# Side chain replacements in a minibinder against a Pseudomonas SocA domain protein

The target is a type II toxin-antitoxin system antitoxin SocA domain-containing protein from an unclassified Pseudomonas, possibly just one domain of it. The site consists mostly of loops, plus a short stretch of strand and a little helix, and mixes aromatic, polar and charged side chains.

Target sequence: MKNTLIEIINYIIAKHQPSKKISLSRLIKTIYLADWKESITNKKQITNIEWFFNLNGPYNSLILKESEKEKSIKITTTLTERGKKLTTLETTEEKKNHLDAETIKILDFVIEATKNKKHNDLVKLVASTYPVISSEKFHTLNLIKKAEEYKEYLDNTEAP

The binder has 73 residues and meets the site with its second and third helices.

Starting binder: MKKVEKYKKKIKSFKKKIKKVKKKYKGNKKLMFALSSRLLDDLQHLIAEFMQSDDYTKEDKKELAKFAKKYLK

Predicted complex (target, then binder):
Amino acid sequence: MKNTLIEIINYIIAKHQPSKKISLSRLIKTIYLADWKESITNKKQITNIEWFFNLNGPYNSLILKESEKEKSIKITTTLTERGKKLTTLETTEEKKNHLDAETIKILDFVIEATKNKKHNDLVKLVASTYPVISSEKFHTLNLIKKAEEYKEYLDNTEAP
Amino acid sequence: MKKVEKYKKKIKSFKKKIKKVKKKYKGNKKLMFALSSRLLDDLQHLIAEFMQSDDYTKEDKKELAKFAKKYLK
């Protein structure tokens, strides 16, 4: 395994625009979309985490836990003007990565595709993915199996 | 008491708290949203704590998932 979860997290934070300060929600959704994209492309995830369809969509607790262990990541929790809790992550140093070229390609694609999406639009994008629309809440999202189902679904229903 | 039953009770408690917030602050949408959103976030983390822990069996996870689906509908 060439890729670790923390290397993926560091890469996403470092690439985040307009600042190197990303919300936890956006970080989680970016990793999910990358795992989903990799699953439909190559029948594998870029991470080894297990996705859970929680109240607010796909979730895995290791993303925050690994970030909390990383000394180069500063985590701040504040309240928005509306009083909602906002957790943000930023890197305090530039790190070289050991990510393979395929993983970087997937991450760059997802980051570029979502960079101009505001929170609600990003939520809608994640909600529209096949694993989410084809699953019930509070179940594991097996992205590899869902990618296989999705290809069969497309083959059977995409005729004009 | 089984650990899955402890979590079911906690889920029930959170839903009751959310209902109280929505009723008490019906006339103040900003405050109602802020307080209910904090409770929903805590509830999400509670569920993930159980479902993503190695301490619980697949059977217990299925049981909690079935309960949460029915109760939080």
């Amino acid at each position: 395994m060439k890729n670790t979860l923390i290397e993926i997290i560091n890469y996403i934070i470092a690439k985040h625009q307009p600042s190197k300060k990303i919300s936890l929600s956006r970080l989680i959704k970016t990793i999910y979309l990358a795992d989903w994209k990799e699953s439909i492309t190559n029948k594998k995830q870029i991470t080894n985490i297990e996705w859970f369809f929680n109240l607010n969509g796909p979730y895995n607790s290791l993303i925050l836990k690994e970030s909390e262990k990383e000394k180069s990541i500063k985590i701040t929790t504040t309240l928005t003007e509306r009083g909602k809790k906002l957790t943000t992550l930023e890197t305090t140093e530039e790190k070289k990565n050991h990510l393979d070229a395929e993983t970087i390609k997937i991450l760059d694609f997802v980051i570029e595709a979502t960079k101009n999406k505001k929170h609600n639009d990003l939520v809608k994008l994640v909600a529209s993915t096949y694993p989410v629309i084809s699953s019930e809440k509070f179940h594991t999202l097996n992205l590899i199996k869902k990618a296989e189902e999705y290809k069969e679904y497309l083959d059977n229903t995409e005729a004009p | 008491m089984k650990k899955v039953e402890k979590y079911k009770k906690k889920i029930k408690s959170f839903k009751k708290k959310i209902k109280k917030v929505k009723k008490k602050y019906k006339g103040n949408k900003k405050l109602m949203f802020a307080l209910s959103s904090r409770l929903l976030d805590d509830l999400q983390h509670l569920i993930a704590e159980f479902m993503q822990s190695d301490d619980y069996t697949k059977e217990d996870k299925k049981e909690l998932a079935k309960f949460a689906k029915k109760y939080l509908k």

All structures here are models, and every gain, loss or tie in binding is computed rather than measured. Each mutant is made from the running best and compared with it.

## A68R

Binder A68, in helix 3, rests against target F138. Arginine here is predicted to diminish binding sharply. The mutant cannot be placed reliably on the target, so one can only infer that a long, charged side chain fits poorly beside this ring.

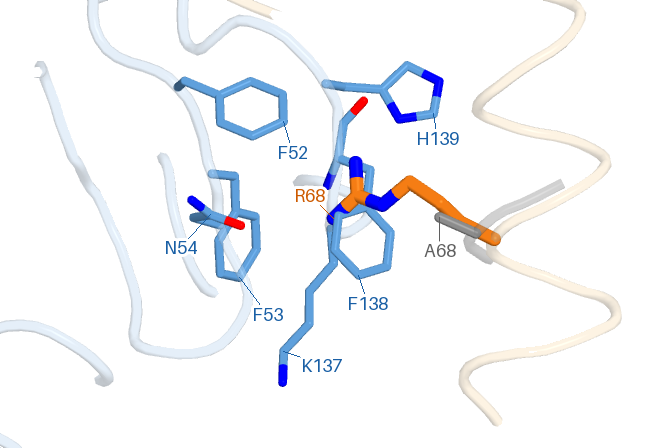
A68R laid onto the earlier pose near target F52 and F138, with the old side chain gray, the new one orange and target residues blue. Throughout, dashed lines are the polar contacts of just the one model drawn; the description keeps to bonds found in a majority of the models.

## A48M

In helix 2, binder A48 lies against target Y59. With methionine, predicted affinity is lower. No dependable pose emerges, but a plausible explanation is that the helix passes too close to Y59 to accommodate a longer side chain.

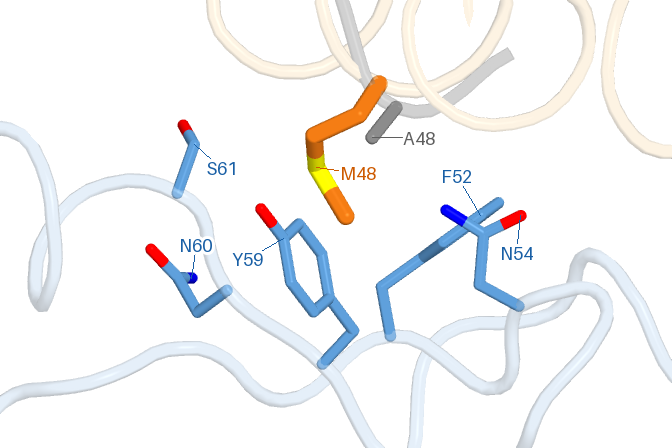
A48M with target F52, N54 and Y59.

## Q44Y

Binder Q44 nestles against target N54, L55 and N56, with a backbone hydrogen bond to N54 and hydrogen bonds to the backbone and side chain of N56. Tyrosine is predicted to be neutral, so glutamine stays.

The ring keeps the packing and adds Y59, and the N54 bond survives. The N56 bonds disappear, as do binder D41's salt bridge to target K85 and binder K69's packing against target E136. The added aromatic contact may offset these losses.

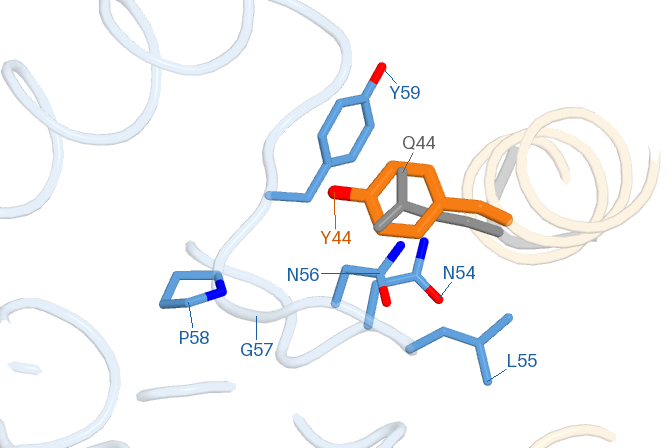
Q44Y with target N54, L55, N56 and Y59.

## R38T

Binder R38, in helix 2, touches target L79. Replacing it with threonine leaves predicted affinity about the same, and the running best is unchanged.

T38 contacts target K85 and hydrogen bonds to its backbone, while binder H45 meets target Y59. Binder D41 loses its salt bridge to K85, so gains and losses possibly cancel.

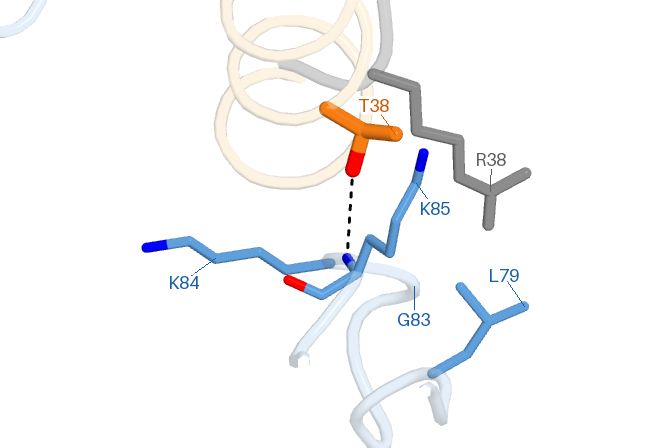
R38T with target L79, G83, K84 and K85.

## A65L

Binder A65 sits about a helical turn from A68 and also touches target F138. Leucine is predicted to be strongly deleterious. There is no trustworthy pose to inspect, though a branched side chain could plausibly push helix 3 away from the ring.

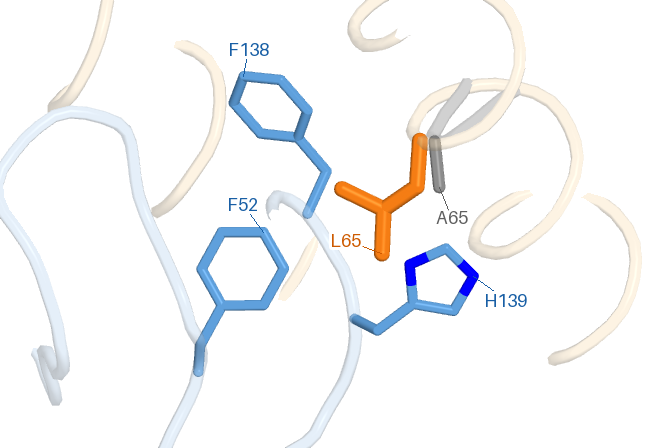
A65L laid onto the earlier pose, with target F52, F138 and H139.

## A48Q

This mutant puts glutamine in place of binder A48, the alanine against target Y59. The replacement is predicted to diminish binding, and the binder's placement becomes uncertain. Since polar glutamine and nonpolar methionine both fare poorly, size looks a likelier problem than polarity.

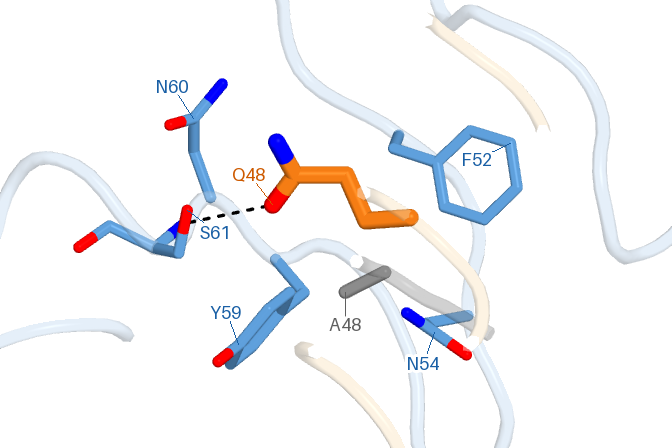
A48Q with target N54, Y59 and N60.

## A65Y

Tyrosine replaces binder A65, next to target F138. Predicted affinity is far lower, with no well-defined pose. Aromatic rings can pack favorably together, but they need space. Taken with leucine, this result suggests there is little of it at position 65.

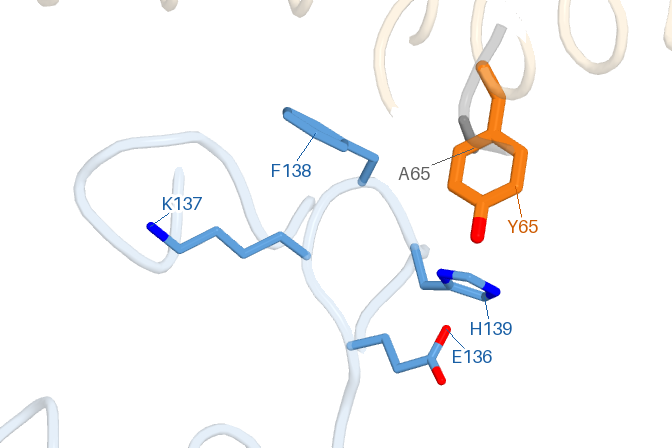
A65Y with target E136, K137, F138 and H139.

## Q44E

Binder Q44, which hydrogen bonds to target N54 and N56 and lies along L55, becomes glutamate. The modelled interface improves, and Q44E is carried forward.

E44 keeps the same contacts, while binder D41 loses its salt bridge to target K85, so the contacts alone don't explain the gain. Glutamate has nearly the shape of glutamine, and its charged carboxylate may accept stronger hydrogen bonds from the loop.

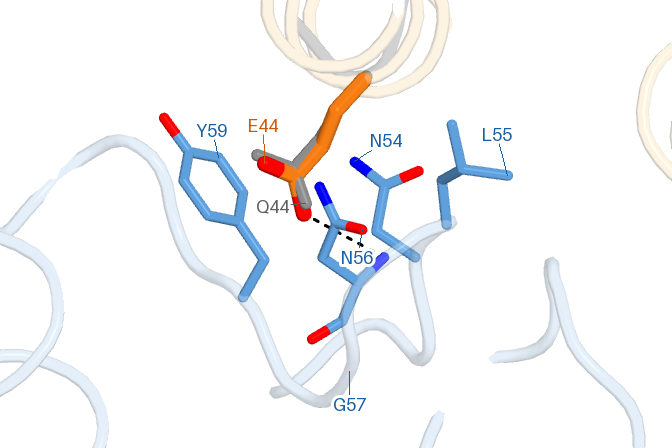
Q44E with target N54, L55, N56 and G57.

## A48G

Glycine removes the methyl group that binder A48 presents to target Y59. This is predicted to boost binding greatly, and A48G joins Q44E in the running best.

G48 only grazes target N54 and Y59, but binder E44 and Q52 now both lean on Y59. Q52 gives up its bond to the Y59 backbone, and binder F33 leaves target R82. Glycine usually costs helix stability, yet here it probably lets its neighbors settle around the tyrosine. That also fits the methionine and glutamine results.

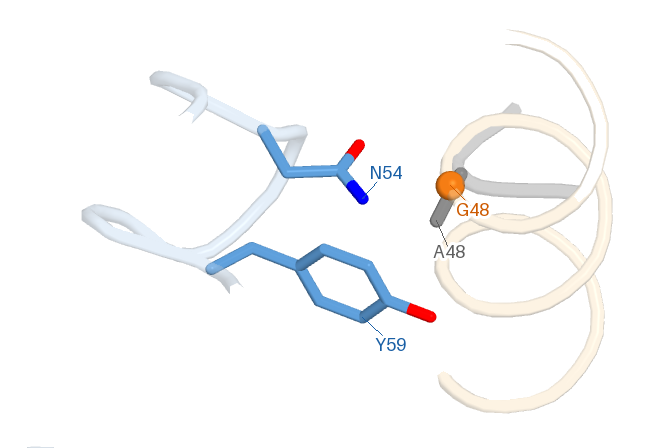
A48G with target N54 and Y59.

## Q52K

Binder Q52, in helix 2, hydrogen bonds to the backbones of target E50 and S61 and to the S61 side chain, while touching Y59 and N60. With lysine, the modelled interface deteriorates badly.

Only a bond to the S61 side chain remains. An amide can both donate and accept hydrogen bonds, whereas lysine's amino group only donates, which likely explains why it cannot sustain this network.

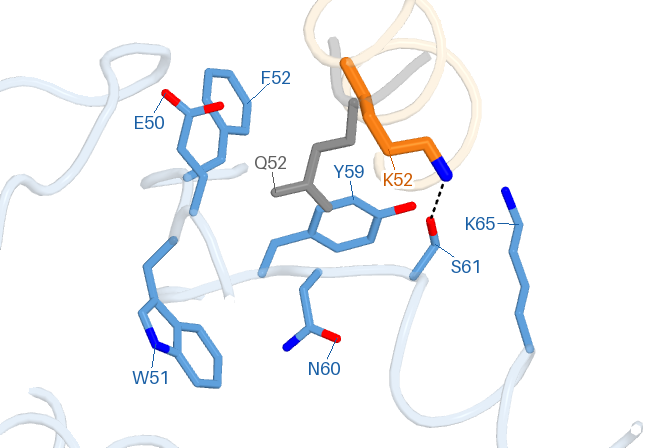
Q52K with target E50, Y59, N60 and S61.

## A68L

Binder A68, still against target F138, becomes leucine. Predicted affinity is essentially unchanged, and alanine is retained.

L68 contacts the same ring. Position 68 apparently tolerates some nonpolar bulk, so arginine's trouble may be its charge or greater length, although that replacement was made in the starting design.

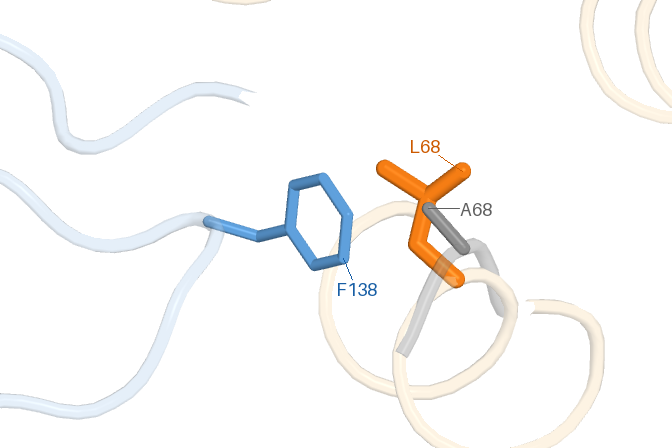
A68L with target F138.

## E44R

In the running best, binder E44 touches target N54, L55, N56 and Y59, with backbone hydrogen bonds involving N54 and N56. Arginine is predicted to be deleterious.

R44 keeps just the N54 backbone bond and packing against N56, while binder F33 returns to target R82. Arginine's side chain cannot serve as a hydrogen bond acceptor, which may be why the link to the N56 backbone goes.

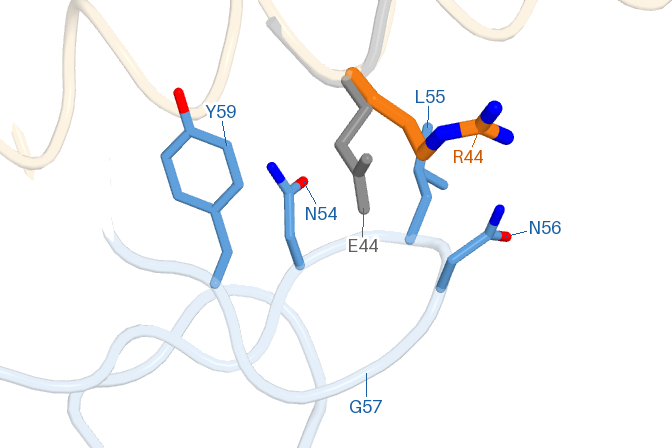
E44R with target N54, L55, N56 and Y59.

## E44D

Aspartate keeps the charge of binder E44 but shortens the side chain spanning target N54, L55, N56 and Y59. Predicted affinity falls steeply.

D44 hydrogen bonds to N54 and the backbones of L55 and N56, but stops packing against L55 and Y59, and the binder shifts. Binder Y25, S37 and L39 pick up target R82, N120 and K84, respectively. Meanwhile binder A34 and R38 lose target G83, and binder I47 loses target F52. The shorter acid seemingly reaches the loop only by displacing the rest of the interface.

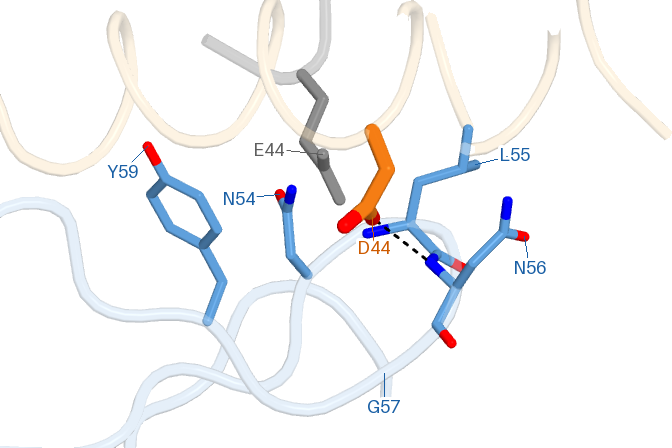
E44D with target N54, L55, N56 and Y59.

## R38N

By now, binder R38 hydrogen bonds to the backbone of target G83 and lies against K85. Asparagine is predicted to be beneficial, and R38N enters the running best.

N38 bonds to the backbones of G83 and K85 and touches K84 and K85. Binder A34 also reaches target K84, and binder D41 gains a salt bridge to K84 and a hydrogen bond to target N56. A compact, neutral amide probably suits this basic strand. Threonine also reaches the K85 backbone, without predicted benefit, but it lacks the G83 bond and was tried in the starting design.

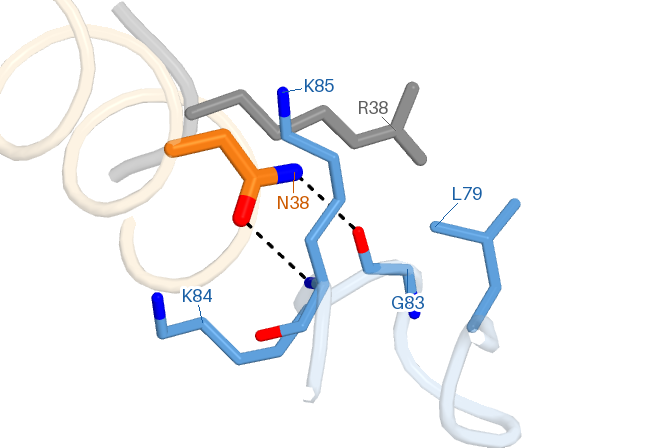
R38N with target G83, K84 and K85.

## E44K

Lysine reverses the charge of binder E44, which lies against target N54, L55, N56 and Y59. The modelled interface deteriorates, so glutamate stays.

K44 holds on to N54 and Y59 but loses L55 and N56. Binder D41 also loses its bond to target N56, and binder I47 takes over from L40 against target L55. As with arginine, a positive hydrogen bond donor seems poorly matched to this loop.

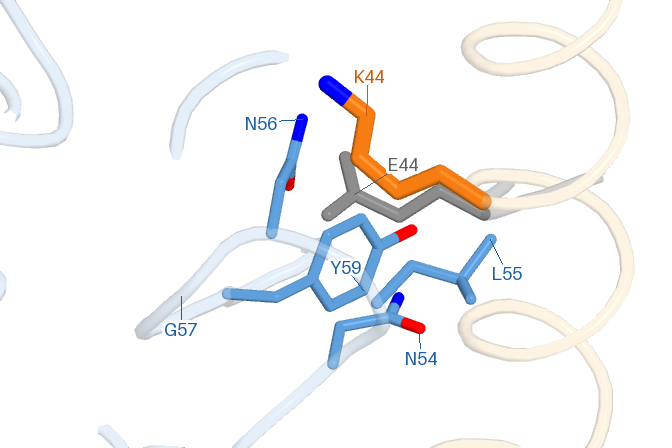
E44K with target N54, L55, N56 and Y59.

## L31E

Binder L31, in helix 2, just brushes target R82. Glutamate is predicted to be neutral and is not carried forward.

E31 forms a salt bridge with R82, while binder A34 loses contact with target G83. Salt bridges at the edge of an interface often barely repay the cost of shedding water, which may be the case here.

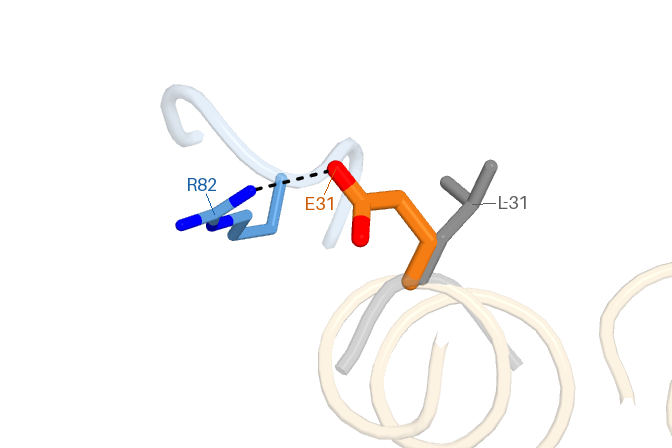
L31E with target R82.

## Q44E, A48G and R38N together

The best design overall carries these three replacements, and its predicted affinity is far higher than that of the starting binder. Its interface is modelled with confidence.

Final binder: MKKVEKYKKKIKSFKKKIKKVKKKYKGNKKLMFALSSNLLDDLEHLIGEFMQSDDYTKEDKKELAKFAKKYLK

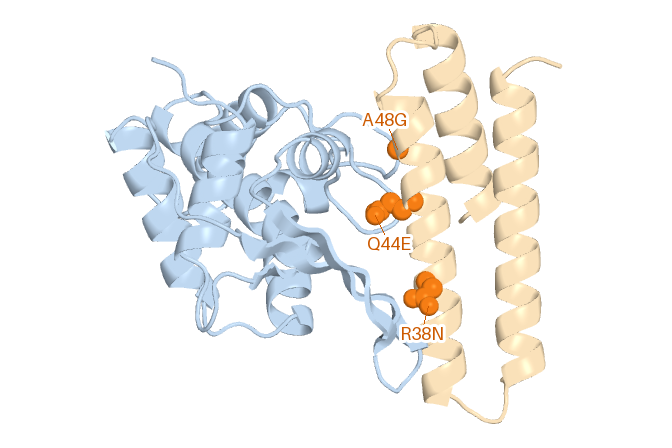
The final complex, with the target pale blue, the binder pale orange and the side chains that differ from the start as orange spheres.

The predictions favor a binder whose helix 2 carries well-fitted polar groups. Position 44 does best with glutamate against the target's N54 to N56 loop, where reach appears to matter alongside charge. Glycine is favored at 48, beside target Y59. Amides suit position 52 (glutamine, for target E50 and S61) and position 38 (asparagine, for the backbone of target G83 and K85).

Nonpolar contacts surround these residues. Binder L40 and L43 cover target L55, and binder I47 and M51 cover target F52, although none of them was varied. Against target F138, the models favor alanine at binder position 65 and accept alanine or leucine at 68.

The predictions argue against bulk at binder positions 48 and 65, aspartate or a positive charge at 44, lysine at 52 and arginine at 68. They give no clear reward for a peripheral salt bridge from position 31. They favor small residues facing the target's Y59 and F138 rings, and polar side chains of the right length to reach its backbone.